User: The target is the DUF3848 domain-containing protein from Agathobacter rectalis.

Target sequence: MDENVIEIKKQVRKVIELLEQRIILEPNRPILKTLYDRYMKAEEIISSNEDISKIMISGGCRAYLDAFSDYMNPLLGEMDKAEKMLSNLKK

Starting nanobody, numbered sequentially like the target: QVQLQESGGGLVQAGGSLRLSCAASGNISSVRVYGWYRQAPGKEREFVAGIYGTTLMYADSVKGRFTISRDNAKNTVYLQMNSLKPEDTAVYYCAAFDGSLIRIYWGQGTQVTVSS

In silico complex, binder last:
Amino acid sequence: MDENVIEIKKQVRKVIELLEQRIILEPNRPILKTLYDRYMKAEEIISSNEDISKIMISGGCRAYLDAFSDYMNPLLGEMDKAEKMLSNLKK
Amino acid sequence: QVQLQESGGGLVQAGGSLRLSCAASGNISSVRVYGWYRQAPGKEREFVAGIYGTTLMYADSVKGRFTISRDNAKNTVYLQMNSLKPEDTAVYYCAAFDGSLIRIYWGQGTQVTVSS
């Protein structure tokens, strides 16, 4: 497995774990479940060696900030890293 | 597909203790998270405690006073509530999250009233 693919898989898993904790704390926030579904599908695509162009996590940071004002939240930072890694792989 | 039944609520004086039970039935093999939430009159439902795999999670307001536990043989989740305060007064709900964490099953709730 390519080193860059290994790294984005780790980053996606890290975001998933943070999203799971947030969903448990705030189960009535639909945007968290939307982001979680996107990241779970991203992990599936990577683990199945499918075309990474099918990964649809871009725009997640914007969606988070439309719903929350805590711009220093670690979840936002980790999503930003994942989106940047994906952008680099698609080049 | 998952049914949850809470019990053990009631009236207790401040400083007292109660143990809540949540019996789970149905397609419970799909459940990844069990949790307790509470809702006081006029407030939003808030997280109290959860079991996620081997990880126990607690709201800051209950740490050191409440303990969540699970009996897999009985398919029952417990909330041991000690050093109860009037501000703990609420309807307490059990929740079960399926493996996707998208589907949440709720119990009907049990009233806990802490008198001063």

Expert: All structures and outcomes here are model predictions, untested by experiment.

User: Would swapping the starting design, our reference, for p.Gly99Arg improve our hit?

Expert: No, a large predicted setback. Gly99 in the binder's CDR3 has no steady target contact, and with arginine there the binder has no reliable pose. The contacts don't reveal why.

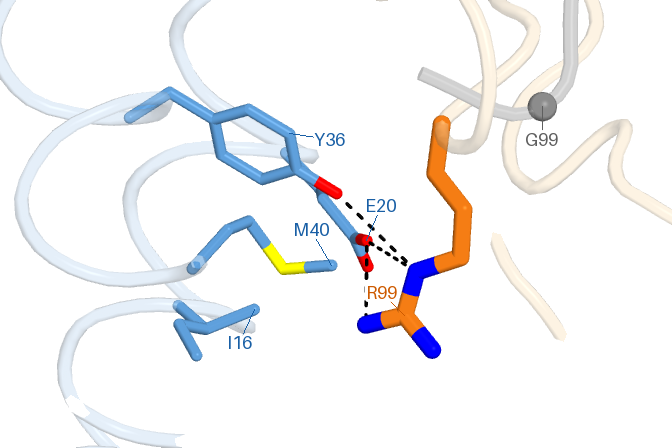
p.Gly99Arg with target Ile16, Glu20, Tyr36 and Met40; close-ups show old side chains gray, new ones orange and target residues blue. Throughout, dashed lines are the polar contacts of just the one model drawn; the discussion ignores those that don't recur across predictions.

User: Is p.Val33Lys + p.Ile102Ser expected to enhance or reduce affinity?

Expert: Expected to reduce it sharply. Val33 in CDR1 rests against target Ile24, and the backbone of Ile102 in CDR3 hydrogen-bonds to target Lys33. The variant has no dependable pose. A charge may suit the greasy Ile24 poorly, but either edit could be responsible.

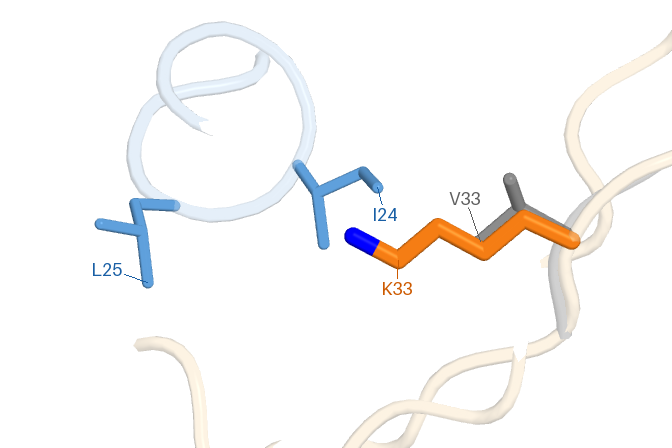
p.Val33Lys, overlaid on the reference pose, with target Ile24 and Leu25.

User: Could p.Arg32Asn + p.Ile104Gln cost the binder some grip?

Expert: Yes, the predicted grip loosens. Arg32 in CDR1 forms a salt bridge with target Glu20 and a hydrogen bond to target Tyr36; asparagine keeps neither. In CDR3, Gln104 trades packing against target Pro27 for a hydrogen bond to its backbone. The binder's backbone bond to target Lys33 also gives way to one from binder Ser100 to target Tyr36.

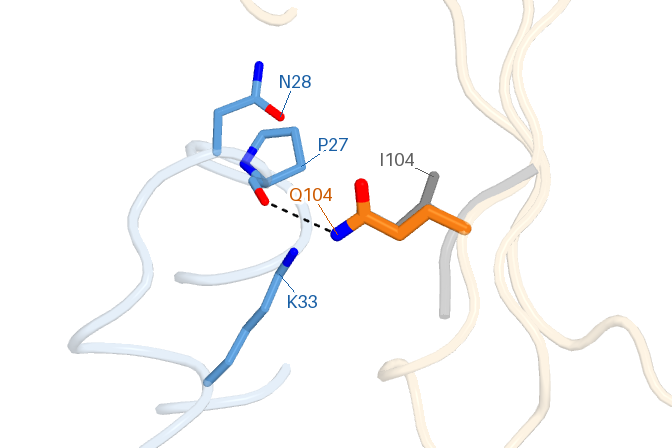
p.Ile104Gln with target Pro27, Asn28 and Lys33.

User: Would p.Val33Gln be an improvement?

Expert: No, a major predicted setback, with no trustworthy pose. Both lysine and glutamine are longer and more polar than valine, so the spot facing target Ile24 probably favors a small hydrophobic side chain.

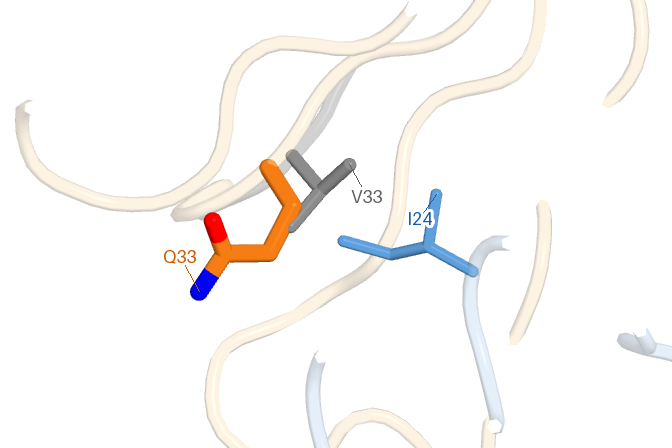
p.Val33Gln with target Ile24.

User: Should p.Arg103Asp enhance or reduce affinity?

Expert: It is expected to do neither. Neither residue at this CDR3 position holds a steady target contact, which may be why reversing the charge matters so little.

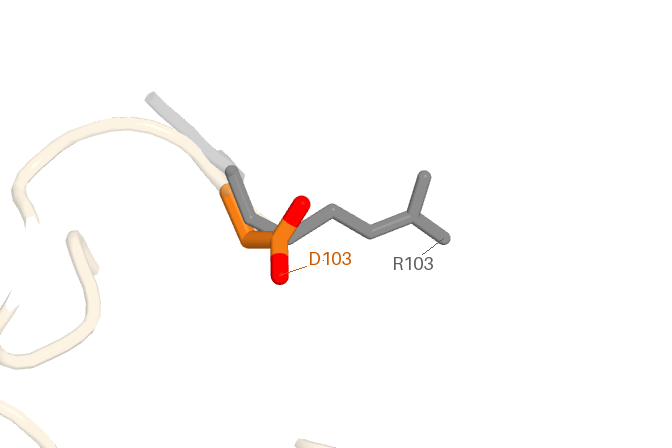
p.Arg103Asp, with no target residue near enough to draw.

User: Could p.Phe97His weaken the hold?

Expert: Yes, the modelled hold weakens. Phe97 in CDR3 lies against target Ile24 and Pro27, which histidine only grazes. The smaller, more polar ring probably covers these nonpolar residues less well.

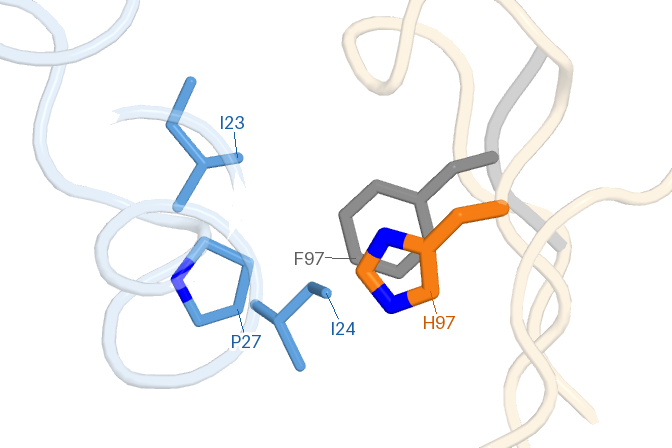
p.Phe97His with target Ile23, Ile24 and Pro27.

User: Would trading the reference for p.Arg32Lys + p.Phe97Ile help?

Expert: No, it is predicted to be far worse, and no convincing pose emerges. Lysine keeps the charge but lacks the broad hydrogen-bonding head that arginine offers target Glu20 and Tyr36. Isoleucine lacks the ring that meets target Ile24 and Pro27. The two effects can't be separated.

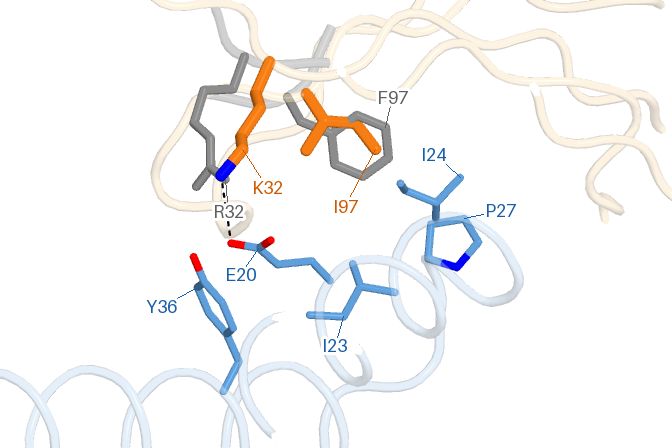
p.Arg32Lys + p.Phe97Ile with target Glu20, Ile23, Ile24, Pro27 and Tyr36.

User: What is expected of p.Arg32Gln for affinity?

Expert: A steep reduction is expected. Glutamine loses both links to target Glu20 and Tyr36. Binder Phe97 also leaves target Ile24, and binder Ile102 merely leans on target Lys33 instead of hydrogen-bonding. This single edit suggests that Arg32 anchors the interface.

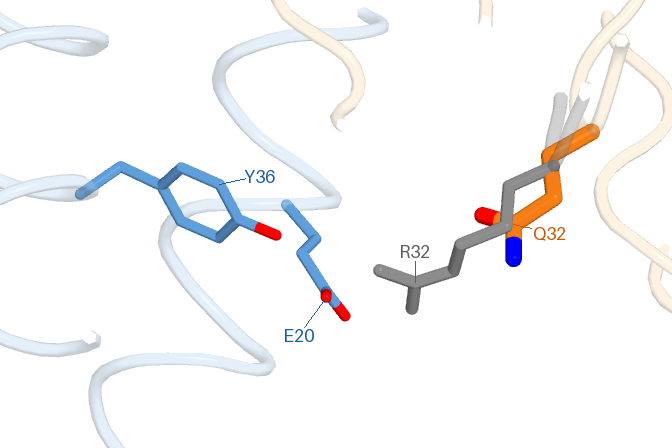
p.Arg32Gln with target Glu20 and Tyr36.

User: Could p.Ile102Gln cost some grip?

Expert: Yes, the computed grip loosens. The backbone bond to target Lys33 goes, while glutamine touches target Tyr36 and Asp37 and hydrogen-bonds to the latter. Despite small gains elsewhere, binder Phe47, Tyr52 and Met57 all leave target Ile24, and binder Arg32 nears the like-charged target Arg13. Those costs probably outweigh the new bond.

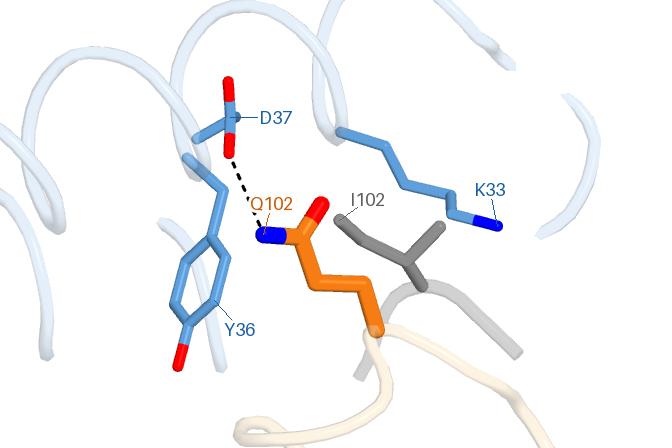
p.Ile102Gln with target Lys33, Tyr36 and Asp37.

User: Would p.Arg103Asp + p.Ile104Phe improve our hit?

Expert: Yes, a predicted improvement, and it becomes the reference. Ile104 touched only target Pro27, whereas phenylalanine spans target Ile23, Ile24, Pro27 and Lys33. Previously idle position 103 now forms a salt bridge with that lysine. Binder Phe97 shifts from target Ile24 and Pro27 toward Tyr36, though binder Arg32 approaches target Arg13. Since Asp103 alone changed little, the larger ring probably drives the gain, perhaps with the bridge's help.

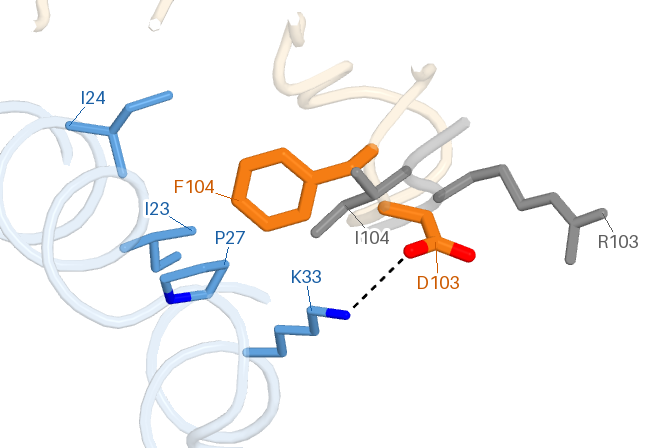
p.Arg103Asp + p.Ile104Phe with target Ile23, Ile24, Pro27 and Lys33.

User: Is p.Phe97Tyr expected to raise or lower affinity?

Expert: Expected to lower it greatly. Binder Phe97 now nestles among target Glu20, Ile23 and Tyr36, and tyrosine leaves no reliable pose. The added hydroxyl may find no room or partner. Together with the histidine result, this suggests a preference for a nonpolar ring.

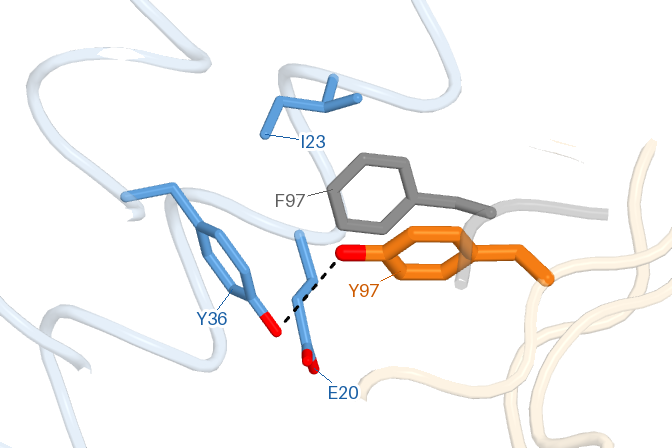
p.Phe97Tyr with target Glu20, Ile23 and Tyr36.

User: Could p.Gly99Arg loosen the current reference's grip?

Expert: No, the predicted grip tightens, making this the new reference. Glycine only brushes target Tyr36 and Met40. Arginine lies against both, hydrogen-bonds to the tyrosine and forms a salt bridge with target Glu20. Binder Arg32 also clears target Arg13, while binder Met57 leaves target Leu25. The same edit hurt the starting design badly, so the changes at binder 103 and 104 probably position the loop to use it.

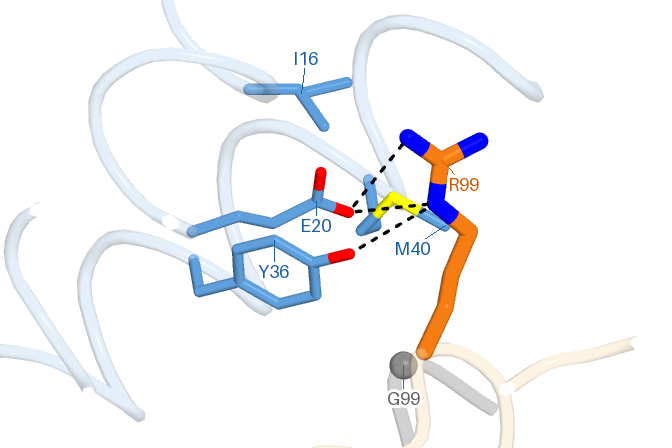
p.Gly99Arg with target Ile16, Glu20, Tyr36 and Met40.

User: Would switching to p.Val31Ile + p.Tyr52His be a step up?

Expert: Yes, a predicted improvement, and both edits carry forward. In CDR2, Tyr52 touches target Glu17, Glu20 and Gln21 but hydrogen-bonds only to Glu20. Histidine keeps the packing and bonds to all three, its ring nitrogens suiting this polar helix face. Position 31 in CDR1 has no steady contact either way, so histidine is the likelier contributor, though it isn't tested alone.

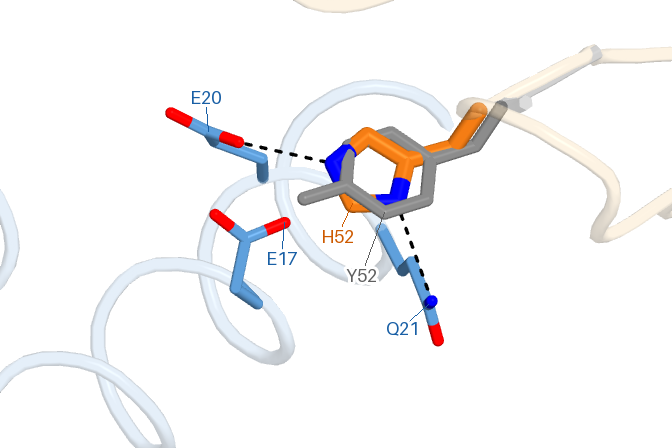
p.Tyr52His with target Glu17, Glu20 and Gln21.

User: Is p.Asp103Asn likely to enhance or reduce affinity?

Expert: Neither is expected, so Asp103 stays. The salt bridge with target Lys33 becomes a hydrogen bond, suggesting that the charge itself is dispensable.

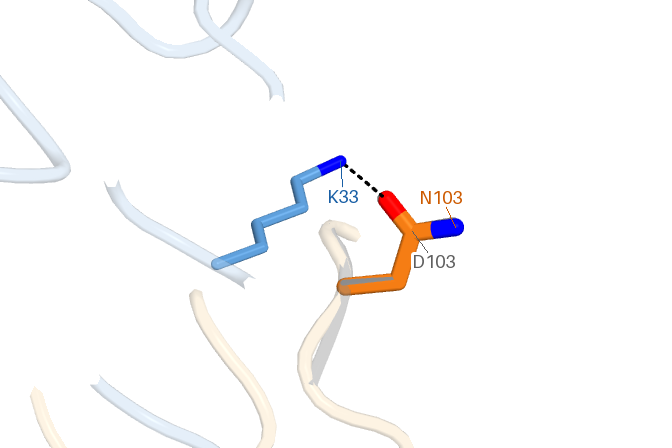
p.Asp103Asn with target Lys33.

User: Could p.Gly50Asp + p.Phe104Arg cost the binder its hold?

Expert: Yes, the modelled hold is much weaker, and the binder sits differently. Gly50 in CDR2 skims target Ile24, whereas aspartate touches and hydrogen-bonds to target Gln21. Arg104 keeps none of the ring's contacts with target Ile23, Ile24, Pro27 and Lys33. Either new charge could disturb this largely hydrophobic patch.

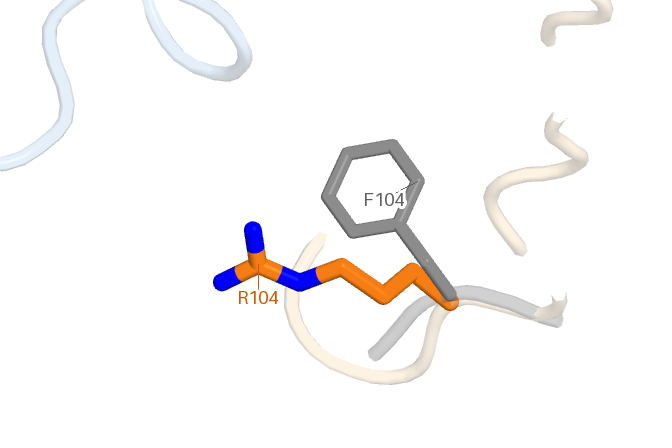
p.Phe104Arg, with the reference binder overlaid on the variant's pose and no target residue near enough to draw.

User: Would p.Arg99Leu improve on the reference?

Expert: No, a large predicted setback. Leucine still rests on target Tyr36 but loses the hydrogen bond to it and the salt bridge with target Glu20. Arginine's value here seems to lie in its charged head more than its bulk.

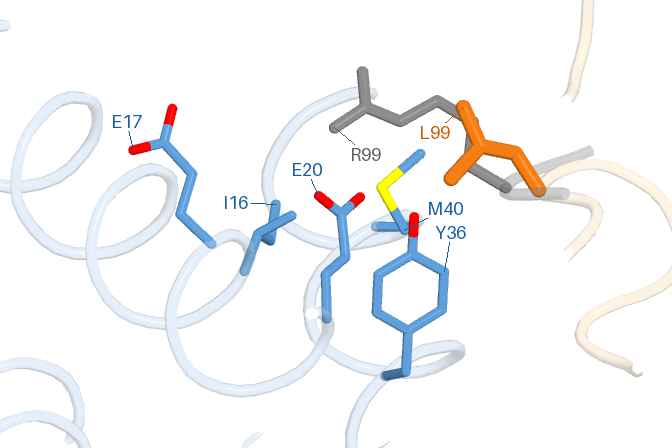
p.Arg99Leu with target Ile16, Glu17, Glu20, Tyr36 and Met40.

User: Which way should p.His52Tyr + p.Phe104Leu move affinity?

Expert: It is expected to fall substantially. Tyrosine gives up the hydrogen bonds to target Glu17 and Gln21, and leucine, like the original isoleucine, reaches only target Pro27. Binder Trp106 also leaves that proline, and binder Arg99 stops packing against target Tyr36. Both edits shed contacts, so neither can take the blame alone.

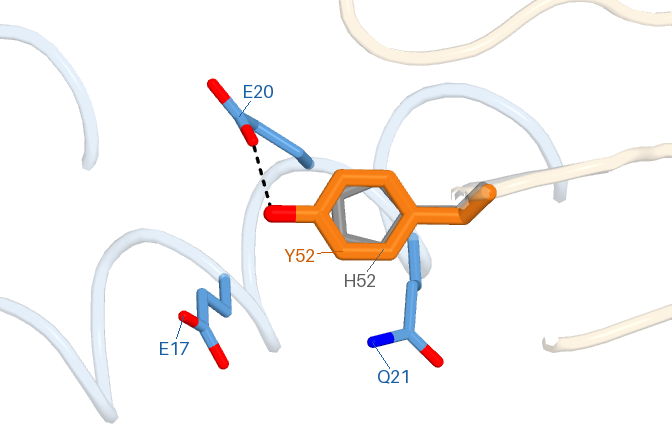
p.His52Tyr with target Glu17, Glu20 and Gln21.

User: Could p.Met57Phe loosen the grip?

Expert: No, the predicted grip stays about as before, and Met57 remains. Both side chains at this CDR2 position lie against target Gln21 and Ile24, so either hydrophobic shape seems to serve.

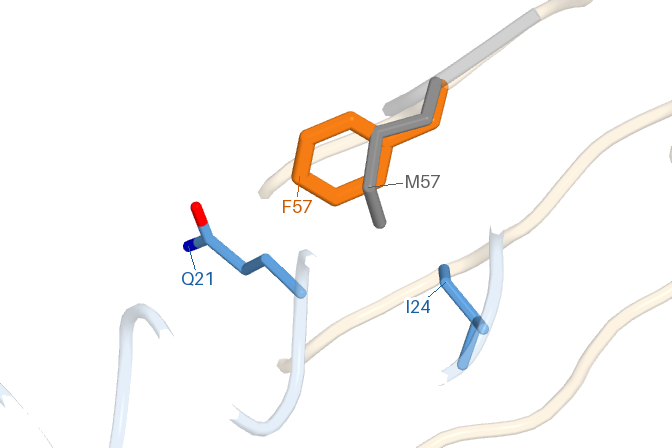
p.Met57Phe with target Gln21 and Ile24.

User: Would swapping in p.Thr55Gly + p.Asp103Glu improve our hit?

Expert: No, a severe predicted setback. Glu103 keeps the salt bridge with target Lys33, and glycine removes only a glancing CDR2 contact with target Gln21. However, binder His52 loses its bond to that glutamine, and binder Tyr37 and Met57 stop packing against target Ile24. A floppier CDR2 or the longer acid might shift the fit, but the cause is unresolved.

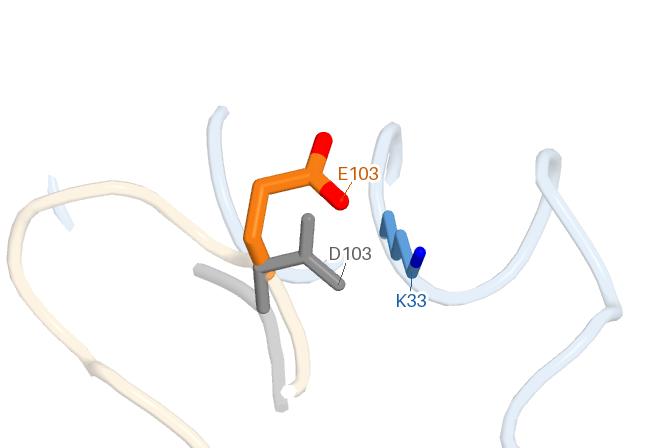
p.Asp103Glu with target Lys33.

User: Which design comes out best overall?

Expert: The one carrying p.Val31Ile + p.Tyr52His + p.Gly99Arg + p.Arg103Asp + p.Ile104Phe. It is predicted to bind far better than the start, with a confidently modelled interface.

Its sequence: QVQLQESGGGLVQAGGSLRLSCAASGNISSIRVYGWYRQAPGKEREFVAGIHGTTLMYADSVKGRFTISRDNAKNTVYLQMNSLKPEDTAVYYCAAFDRSLIDFYWGQGTQVTVSS

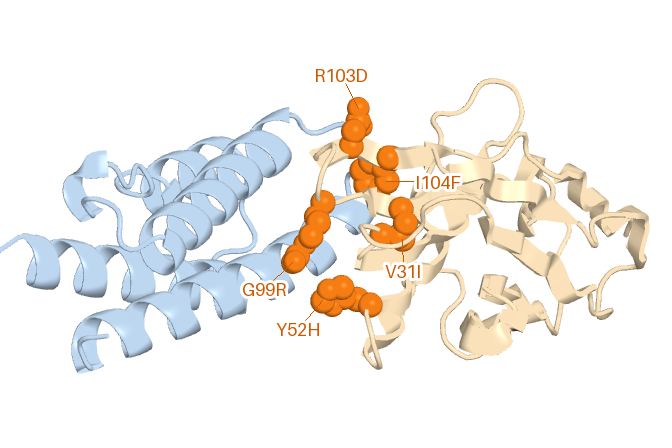
The final complex, with the target pale blue, the binder pale orange and the changed side chains as orange spheres.

User: What does this target want from a binder?

Expert: The predictions favor hydrophobic cover for target Ile23, Ile24, Leu25 and Pro27. On the binder, that means a small valine at 33, phenylalanines at 97 and 104, and methionine or phenylalanine at 57. Framework residues Tyr37, Phe47 and Trp106 complete the cover, although they are never varied.

Beside that patch, they favor positive charge and hydrogen bonds for target Glu17, Glu20 and Gln21. Binder Arg32 bridges to both glutamates and His52 bonds to all three residues. Binder Arg99 links target Glu20 and Tyr36, but helps only in the design with Asp103 and Phe104. Near target Lys33, they favor isoleucine at binder 102 and accept aspartate or asparagine at 103.

They argue against long polar side chains at binder 33, polar rings at 97, glutamine at 102 and replacing Arg32 or Arg99. Designs with a smaller or charged residue in place of Phe104 also fare poorly, though each carries a second edit. Above all, they disfavor gaining a polar contact at the expense of packing around target Ile24 and Pro27.